Reshaping a minibinder against a DUF6998 domain-containing protein

The surface our binder covers is mostly one helix of the target, together with the loops at either end and a few residues from neighbouring segments. It mixes hydrophobic side chains with polar and positively charged ones. The target is a DUF6998 domain-containing protein from Alphaproteobacteria, and the binder is a 90-residue minibinder. All structures and binding effects here are model predictions, so experiments might tell a different story.

Here is the target: MIILPDPIKALYAAHIAMCKHFAHTGLTFTLDGKLVGDIGEAVVAEAFGITLCRQRTPGVDGHAVDGRSVQIKATGLAKAGPAFTPGEGIADHLIFVRIDFAAGNATVLYNGPEAPVRRLLPAIWSGTKVVRLAQVLITDATVSNERRLLRVR

And here is the starting design: MLTDEQRAVLLRITDEIEELDEEQRREIEEGGDPEGPLAVEIARRFYAEMEAAQLSREIIRAFADILMNYSDDPIAIILGQAIYLYLLSQ

Predicted structure:
């Protein structure tokens, strides 16, 4: 479990205030998208000592200390799996986290080779496709401890 | 640690749940929860497949827990509950 930095707690408090202000609209204002992805990359990179790429390479967010390429996926939703788009390369390693803004933490749901998760997708697809969370958890259970990235923080 | 064959059995079961047609899904939901006849029949078949793959009771329980707690598909949740109840009866 990764503890979220205090600035993210402040962001969440402001988000809640906004939702309350506009409650009459019926809109949900889901914390999602690029912001959640960037938060996930930042907190995972710090926790695992990953050096993030300065220029985005599709399918690779950074590199571990041992040189493995790493993709980082994040969701703010309780039961969502990781999302992939066609044309992304396959990194050596995948870390998938669920961010719980209310609790102020991120839970690592997958820490292992990326290829077994990517094989759960069709060979060819269009648009964004989400791998089902249940299948990701089954796949994580098959990852040997030797293959996992270790926390540095 | 799961073997490749054991992992494939579990993944295939998740695919079979996804591939249930609308009539089967309706029957499971209208059958009244994990004790309905179709849910029980499917759960027994999945349990037998997991047992034939030599998955332990602990792993079968963990798989049922994944379906119940980490699926957004109500049919998967019901079938996870049915597997859990069948496991307890064994």
């Amino acid at each position: 479990m990764i503890i979220l930095p205090d600035p993210i707690k402040a962001l969440y408090a402001a988000h809640i205030a906004m939702c309350k202000h506009f409650a009459h609209t019926g809109l949900t204002f889901t914390l999602d998208g690029k912001l959640v992805g960037d938060i996930g990359e930042a907190v995972v990179a710090e926790a695992f000592g990953i050096t993030l790429c300065r220029q985005r390479t599709p399918g690779v967010d950074g590199h571990a200390v041992d040189g493995r390429s790493v993709q980082i996926k994040a969701t703010g939703l309780a039961k969502a799996g990781p999302a992939f788009t066609p044309g992304e390369g396959i990194a050596d390693h995948l870390i998938f986290v669920r961010i719980d803004f209310a609790a102020g933490n991120a839970t690592v749901l997958y820490n292992g080779p990326e290829a077994p998760v990517r094989r759960l997708l069709p060979a060819i697809w269009s648009g964004t496709k989400v791998v089902r969370l249940a299948q990701v958890l089954i796949t994580d259970a098959t990852v040997s401890n030797e293959r996992r990235l270790l926390r540095v923080r | 640690m799961l073997t490749d064959e054991q992992r494939a059995v579990l993944l295939r079961i998740t695919d079979e749940i996804e591939e249930l047609d609308e009539e089967q899904r309706r029957e499971i939901e209208e059958g009244g929860d994990p004790e309905g006849p179709l849910a029980v029949e499917i759960a027994r078949r999945f349990y037998a497949e997991m047992e034939a793959a030599q998955l332990s009771r602990e792993i079968i329980r963990a798989f049922a827990d994944i379906l119940m707690n980490y699926s957004d598909d109500p049919i998967a949740i019901i079938l996870g509950q049915a597997i859990y109840l069948y496991l307890l009866s064994q």

The binder meets this surface with its N-terminal tail, its first and fourth helices, and the loop after the fourth. Each trial alters the best design so far, which we call the parent, and is judged against it.

1. We begin at the tip of the binder's tail, changing methionine 1 to threonine. The methionine rests against target Ser144. In silico, the variant performs on a par with the parent, which we keep. Thr1 only grazes target Thr142, suggesting that the methionine's contact contributes little.

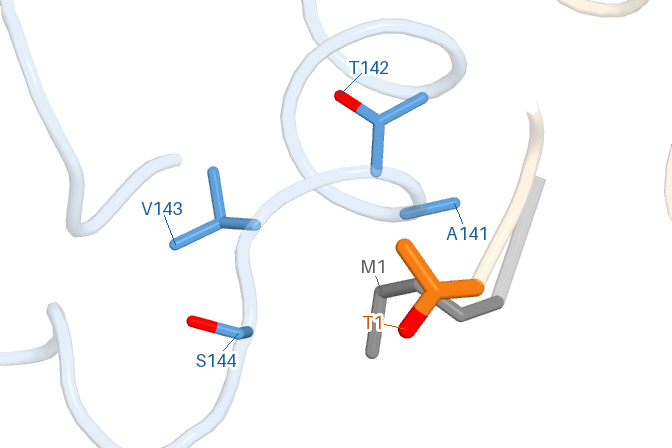
Methionine 1 to threonine near target Ala141, Thr142, Val143 and Ser144, with the old side chain in gray, the new one in orange and the target's residues in blue. Each close-up shows one of several predicted models, with close polar atoms joined by dashes; the text follows the consensus of the predictions, so the two can differ.

2. In the first helix, we change glutamate 18 to methionine. The glutamate lies along target Arg132 and forms a salt bridge with it. This variant underperforms badly in silico. The model cannot place it reliably on the target, so we have no new contacts to inspect. Methionine offers length without charge, and the likely cost is the loss of a negative partner for the arginine.

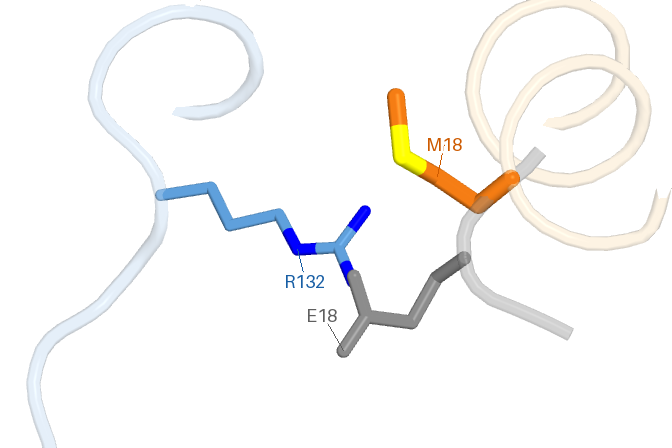
Glutamate 18 to methionine, beside target Arg132.

3. In the loop after the fourth helix, we change serine 71 to glycine. The serine's backbone makes a hydrogen bond to target Lys79. The result underperforms the parent in silico, and its position on the target is uncertain. Glycine could make the same backbone bond, so the trouble may be added flexibility in the loop.

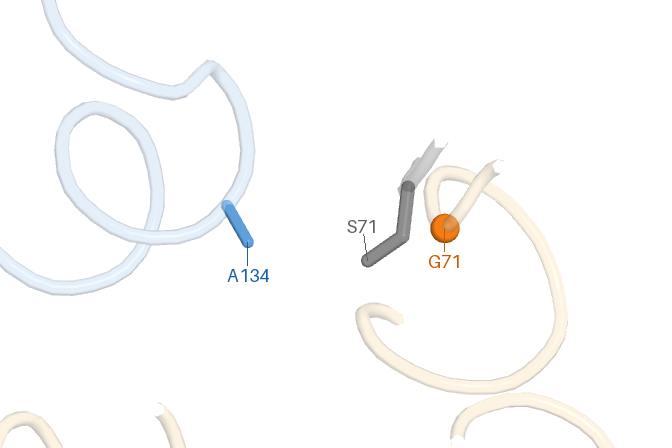
Serine 71 to glycine, with target Ala134 drawn.

4. Back in the first helix, we change leucine 11 to isoleucine. The leucine nestles among target Leu120, Gln135 and Ile138. In silico, this design outperforms the parent by a wide margin, and we carry Ile11 forward. It touches the same residues, but elsewhere binder Leu2 gains packing and a backbone-to-backbone hydrogen bond with target Ala141, while binder Arg7 reaches target Thr139. Moving the side chain's branch closer to the backbone may let the helix and tail settle more snugly.

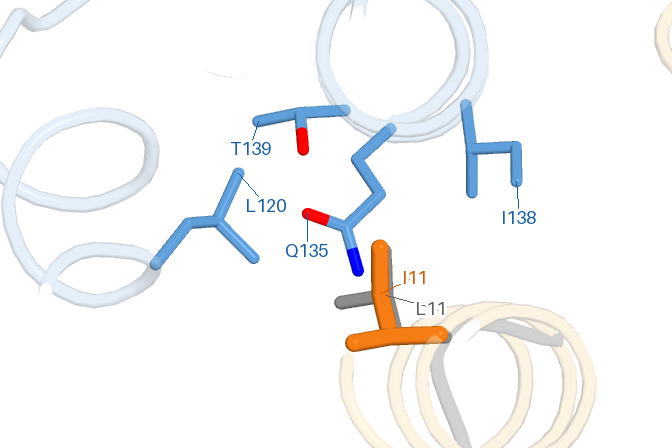
Leucine 11 to isoleucine, among target Leu120, Gln135, Ile138 and Thr139.

5. Next door, we change leucine 10 to alanine, at a position that leans on target Ile138. The variant underperforms heavily in silico. Ala10 still touches Ile138, so the contact partner alone does not explain the drop. A methyl group buries much less hydrophobic surface than leucine does, which probably leaves this spot underfilled.

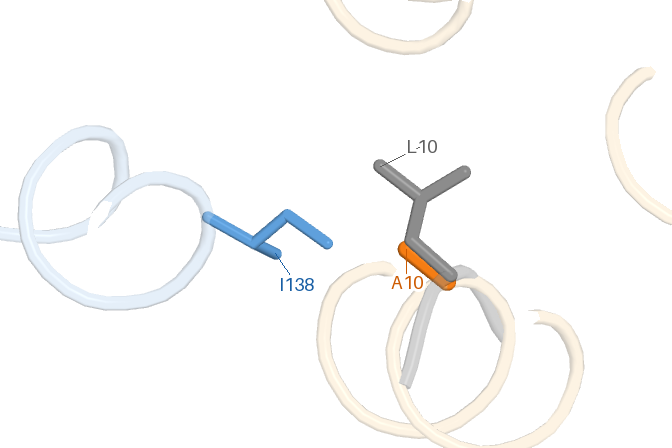
Leucine 10 to alanine, against target Ile138.

6. Now two substitutions arrive together, isoleucine 11 to methionine and aspartate 15 to glycine. The isoleucine contacts target Leu120, Gln135 and Ile138, while the aspartate forms a salt bridge with target Arg132 and a hydrogen bond with Gln135. Together they greatly underperform the parent in silico, and no dependable binding arrangement emerges. Methionine is more flexible than isoleucine, and glycine both removes a polar side chain and tends to weaken a helix. Either or both could be responsible.

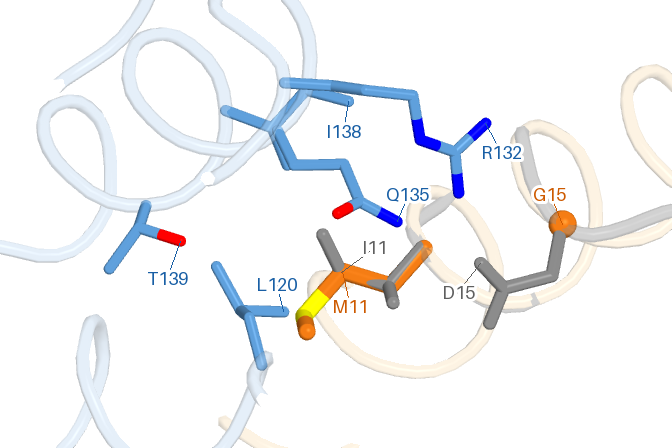
Isoleucine 11 to methionine and aspartate 15 to glycine, overlaid on the parent's pose near target Leu120, Arg132, Gln135 and Ile138.

7. On the fourth helix, we change tyrosine 70 to isoleucine. The tyrosine covers target Leu133 and Leu137. Here the design underperforms in silico. Ile70 reaches both leucines too, but a compact, branched side chain presumably covers them less well than a broad aromatic ring.

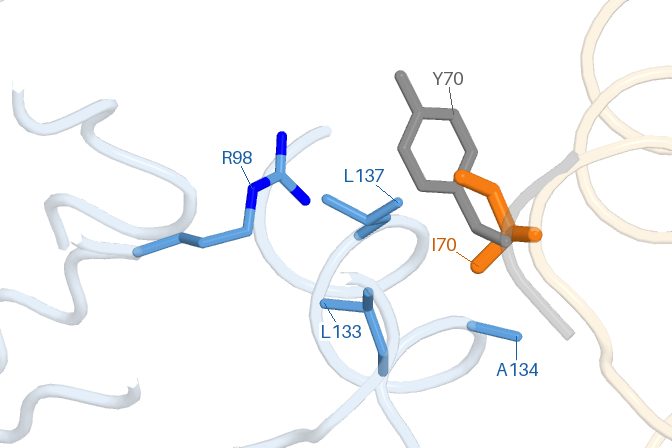
Tyrosine 70 to isoleucine, facing target Arg98, Leu133, Ala134 and Leu137.

8. We return to the first helix and its contact with target Ile138, changing leucine 10 to isoleucine. In silico, the variant underperforms by a long way. It has no trustworthy placement on the target. Since the two side chains match in size and are both hydrophobic, shape is the likely issue. Taken with the alanine result, this suggests that position 10 needs both the bulk and the branching pattern of leucine.

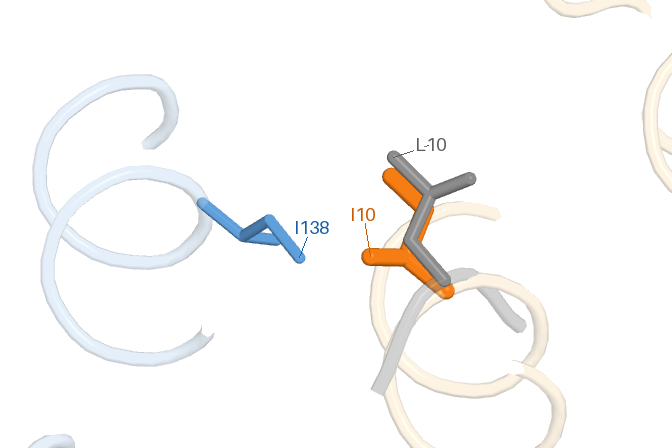
Leucine 10 to isoleucine, superimposed on the parent's pose beside target Ile138.

9. This trial changes aspartate 15 to asparagine. The aspartate pairs with the charge of target Arg132 and hydrogen-bonds to target Gln135. The substitution strongly outperforms the parent in silico, so Asn15 joins Ile11 in the new parent. Asparagine keeps the bond to Gln135 and gives up the salt bridge, so the contacts do not account for the gain. One possibility is that a neutral amide costs less to remove from water than a carboxylate does.

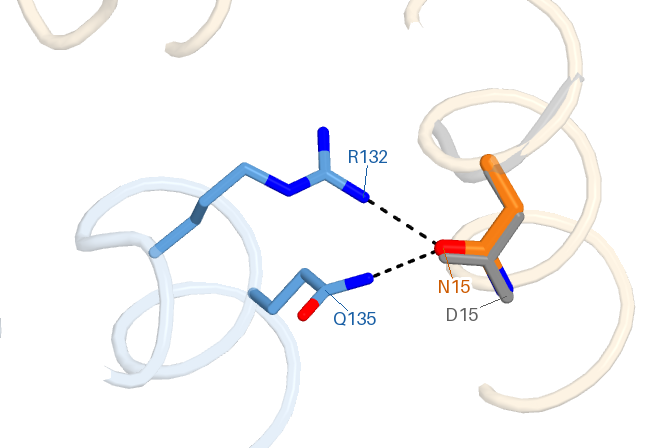
Aspartate 15 to asparagine, next to target Arg132 and Gln135.

10. We now pair methionine 1 to glutamine with arginine 7 to methionine. In this parent, Met1 lies across target Thr142, Val143 and Ser144. Binder Arg7 touches target Thr139 and Thr142, and hydrogen-bonds to Thr139 and the backbone of target Pro116. The pair underperforms severely in silico. Gln1 touches Ser144 and bonds to its backbone, while Met7 keeps the threonine packing without the hydrogen bonds. Binder Leu2 also loses its backbone bond to target Ala141. The lost bonds are a plausible cause, though we cannot separate the two substitutions.

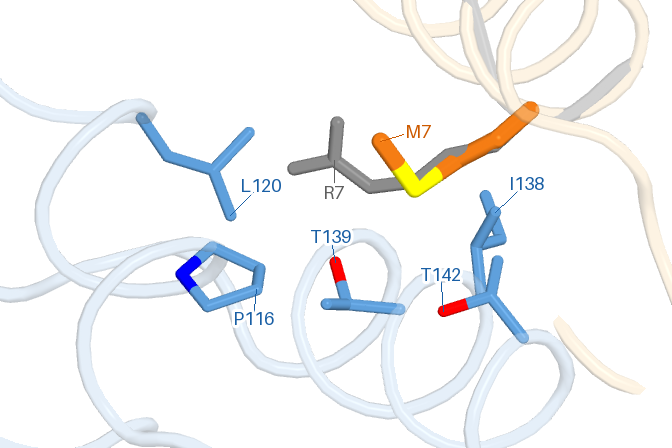
Arginine 7 to methionine, among target Pro116, Leu120, Ile138, Thr139 and Thr142.

11. Next we change glutamate 18 to isoleucine. The glutamate still rests on target Arg132 and makes its salt bridge. In silico we see a large underperformance, with no convincing docked structure. Both hydrophobic replacements here have now fared poorly, which suggests that Arg132 favors an acidic group nearby.

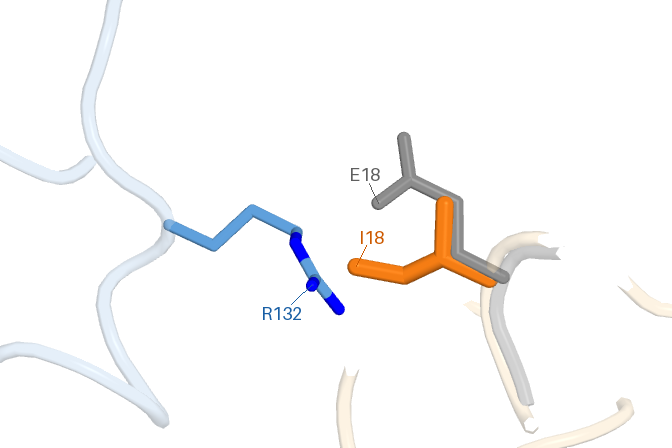
Glutamate 18 to isoleucine, laid over the parent's pose at target Arg132.

12. Around the end of the fourth helix, we change tyrosine 70 to valine and aspartate 72 to glutamine. The tyrosine sits on target Leu133 and Leu137, and the aspartate just brushes target Lys79. This combination underperforms the parent in silico. Val70 touches both leucines and target Ala134, and Gln72 settles against Lys79, but binder Ser71 loses its backbone bond to that lysine. Losing the ring would fit the earlier isoleucine result, although the altered loop may matter too.

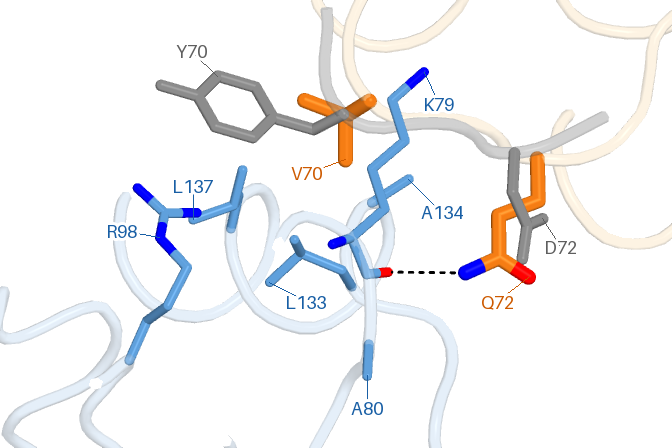
Tyrosine 70 to valine and aspartate 72 to glutamine, near target Lys79, Leu133, Ala134 and Leu137.

13. In the first helix, we change threonine 14 to glutamate. The threonine hydrogen-bonds to target Gln135. The design underperforms sharply in silico, and the model leaves its placement unresolved. Perhaps the longer, charged side chain is hard to accommodate as this parent sits on the target.

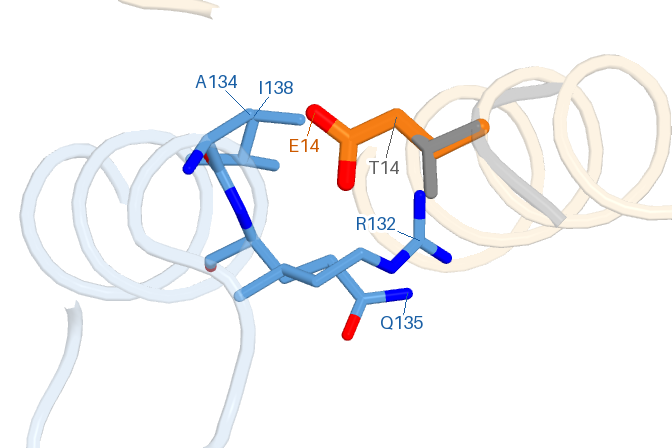
Threonine 14 to glutamate, overlaid on the parent's pose by target Arg132, Ala134, Gln135 and Ile138.

14. On the fourth helix, we change isoleucine 66 to glutamine. The isoleucine presses against target Ala134 and Leu137. Compared with the parent, the variant greatly underperforms in silico. No reliable complex is predicted, probably because a polar amide gains little from this hydrophobic patch in return for the water it must shed.

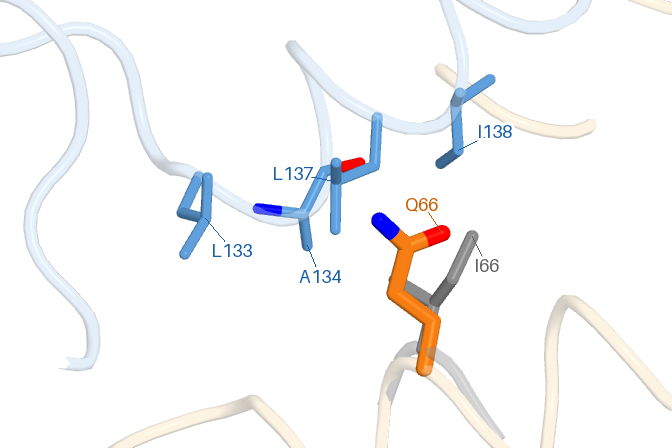
Isoleucine 66 to glutamine, superimposed on the parent's pose near target Leu133, Ala134, Leu137 and Ile138.

15. This trial combines arginine 7 to tyrosine with threonine 14 to glutamate. The arginine bonds to target Thr139 and the target's Pro116 backbone and touches target Thr142, while the threonine bonds to target Gln135. In silico, the pair outperforms the parent, and both substitutions go forward. Tyr7 lies against target Ile138, Thr139 and Thr142 and keeps a hydrogen bond to Thr139. Glu14 touches target Ala134, bonds to Gln135 and forms a salt bridge with target Arg132. Meanwhile, binder Glu18 loses its own bridge to that arginine, and binder Leu2 loses its contacts with target Ala141. Notice that Glu14 alone does badly in this very parent, so its effect depends on position 7. Tyrosine may shift the helix enough for Glu14 to take over the salt bridge, but we have no trial of Tyr7 alone.

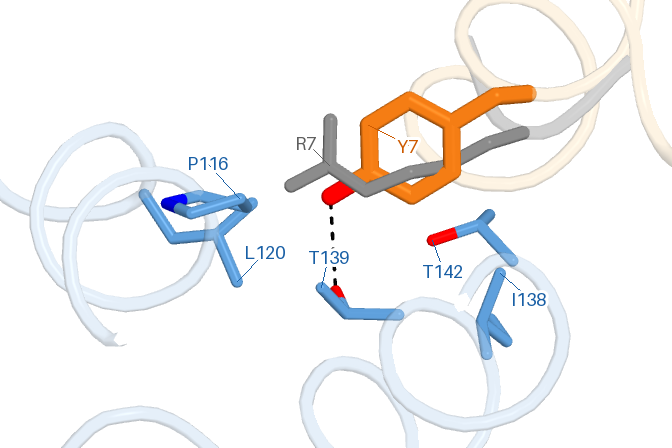
Arginine 7 to tyrosine, among target Pro116, Leu120, Ile138, Thr139 and Thr142.

16. From that parent, we change tyrosine 7 to histidine. The tyrosine spans target Ile138, Thr139 and Thr142, with a hydrogen bond to Thr139. The two designs come out about level in silico, and Tyr7 stays. His7 reproduces those contacts, and binder Leu2 touches target Ala141 again. A smaller ring that can hydrogen-bond apparently does the same job.

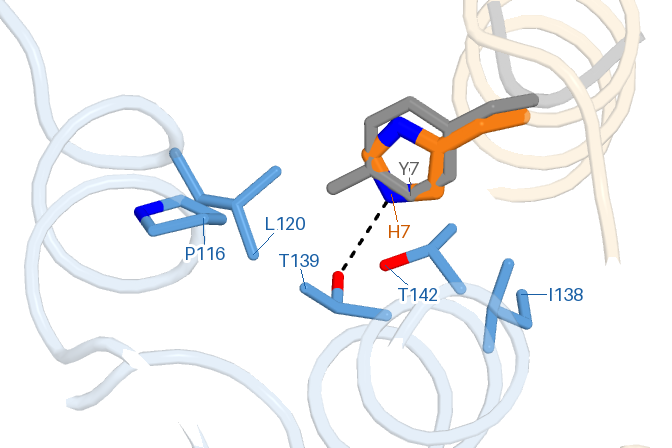
Tyrosine 7 to histidine, with target Pro116, Leu120, Ile138, Thr139 and Thr142.

17. At the N-terminus, we change methionine 1 to glycine. The methionine currently touches target Thr142 and Ser144. Performance in silico is essentially unchanged, so the parent stands. Gly1 makes no lasting contact with the target, which again suggests that this side chain is dispensable.

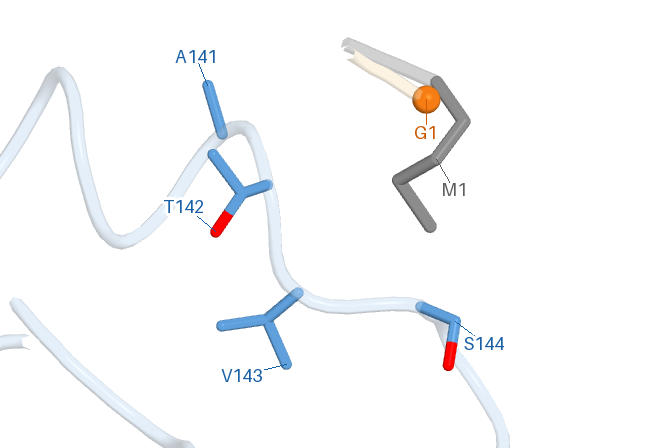
Methionine 1 to glycine, near target Ala141, Thr142, Val143 and Ser144.

The best design overall is therefore the one from trial 15: MLTDEQYAVLIRIENEIEELDEEQRREIEEGGDPEGPLAVEIARRFYAEMEAAQLSREIIRAFADILMNYSDDPIAIILGQAIYLYLLSQ

It carries arginine 7 to tyrosine, leucine 11 to isoleucine, threonine 14 to glutamate and aspartate 15 to asparagine, all in the first helix. It far outperforms the starting design in silico, and its interface is predicted with confidence.

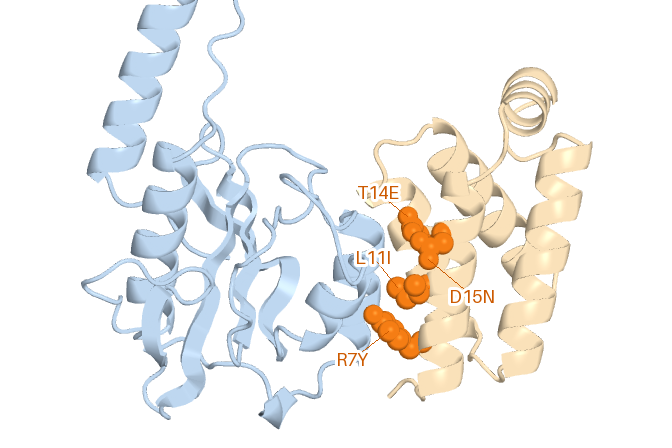
The whole final complex, with the target in pale blue, the binder in pale orange and the side chains that differ from the start as orange spheres.

So what does this target want from a binder? The predictions favor closely fitted hydrophobic side chains along the target's helix. Binder Leu10 and Ile11 gather around target Ile138, along with binder Phe63, which no trial varies. Binder Ile66 and Tyr70 cover the patch formed by target Leu133, Ala134 and Leu137. Shape matters here: leucine is preferred at 10, isoleucine at 11, a nonpolar residue at 66 and a broad ring at 70.

Beside that core, the predictions favor a hydrogen-bonding ring at binder position 7, tyrosine or histidine, in combination with Glu14. They also favor a neutral amide at 15, which in the final design bonds to target Arg132 and Gln135. Arg132 appears to need an acidic partner, supplied at first by binder Glu18 and in the end by Glu14.

The changes to avoid, on these predictions, are shrinking or rebranching binder Leu10, putting a polar amide at 66, trading the ring at 70 for a small branched side chain, placing glycine at 71, and making position 18 hydrophobic while it holds the salt bridge. Glu14 is also disfavored while position 7 remains arginine. Position 1, by contrast, accepts threonine or glycine with little predicted effect on binding.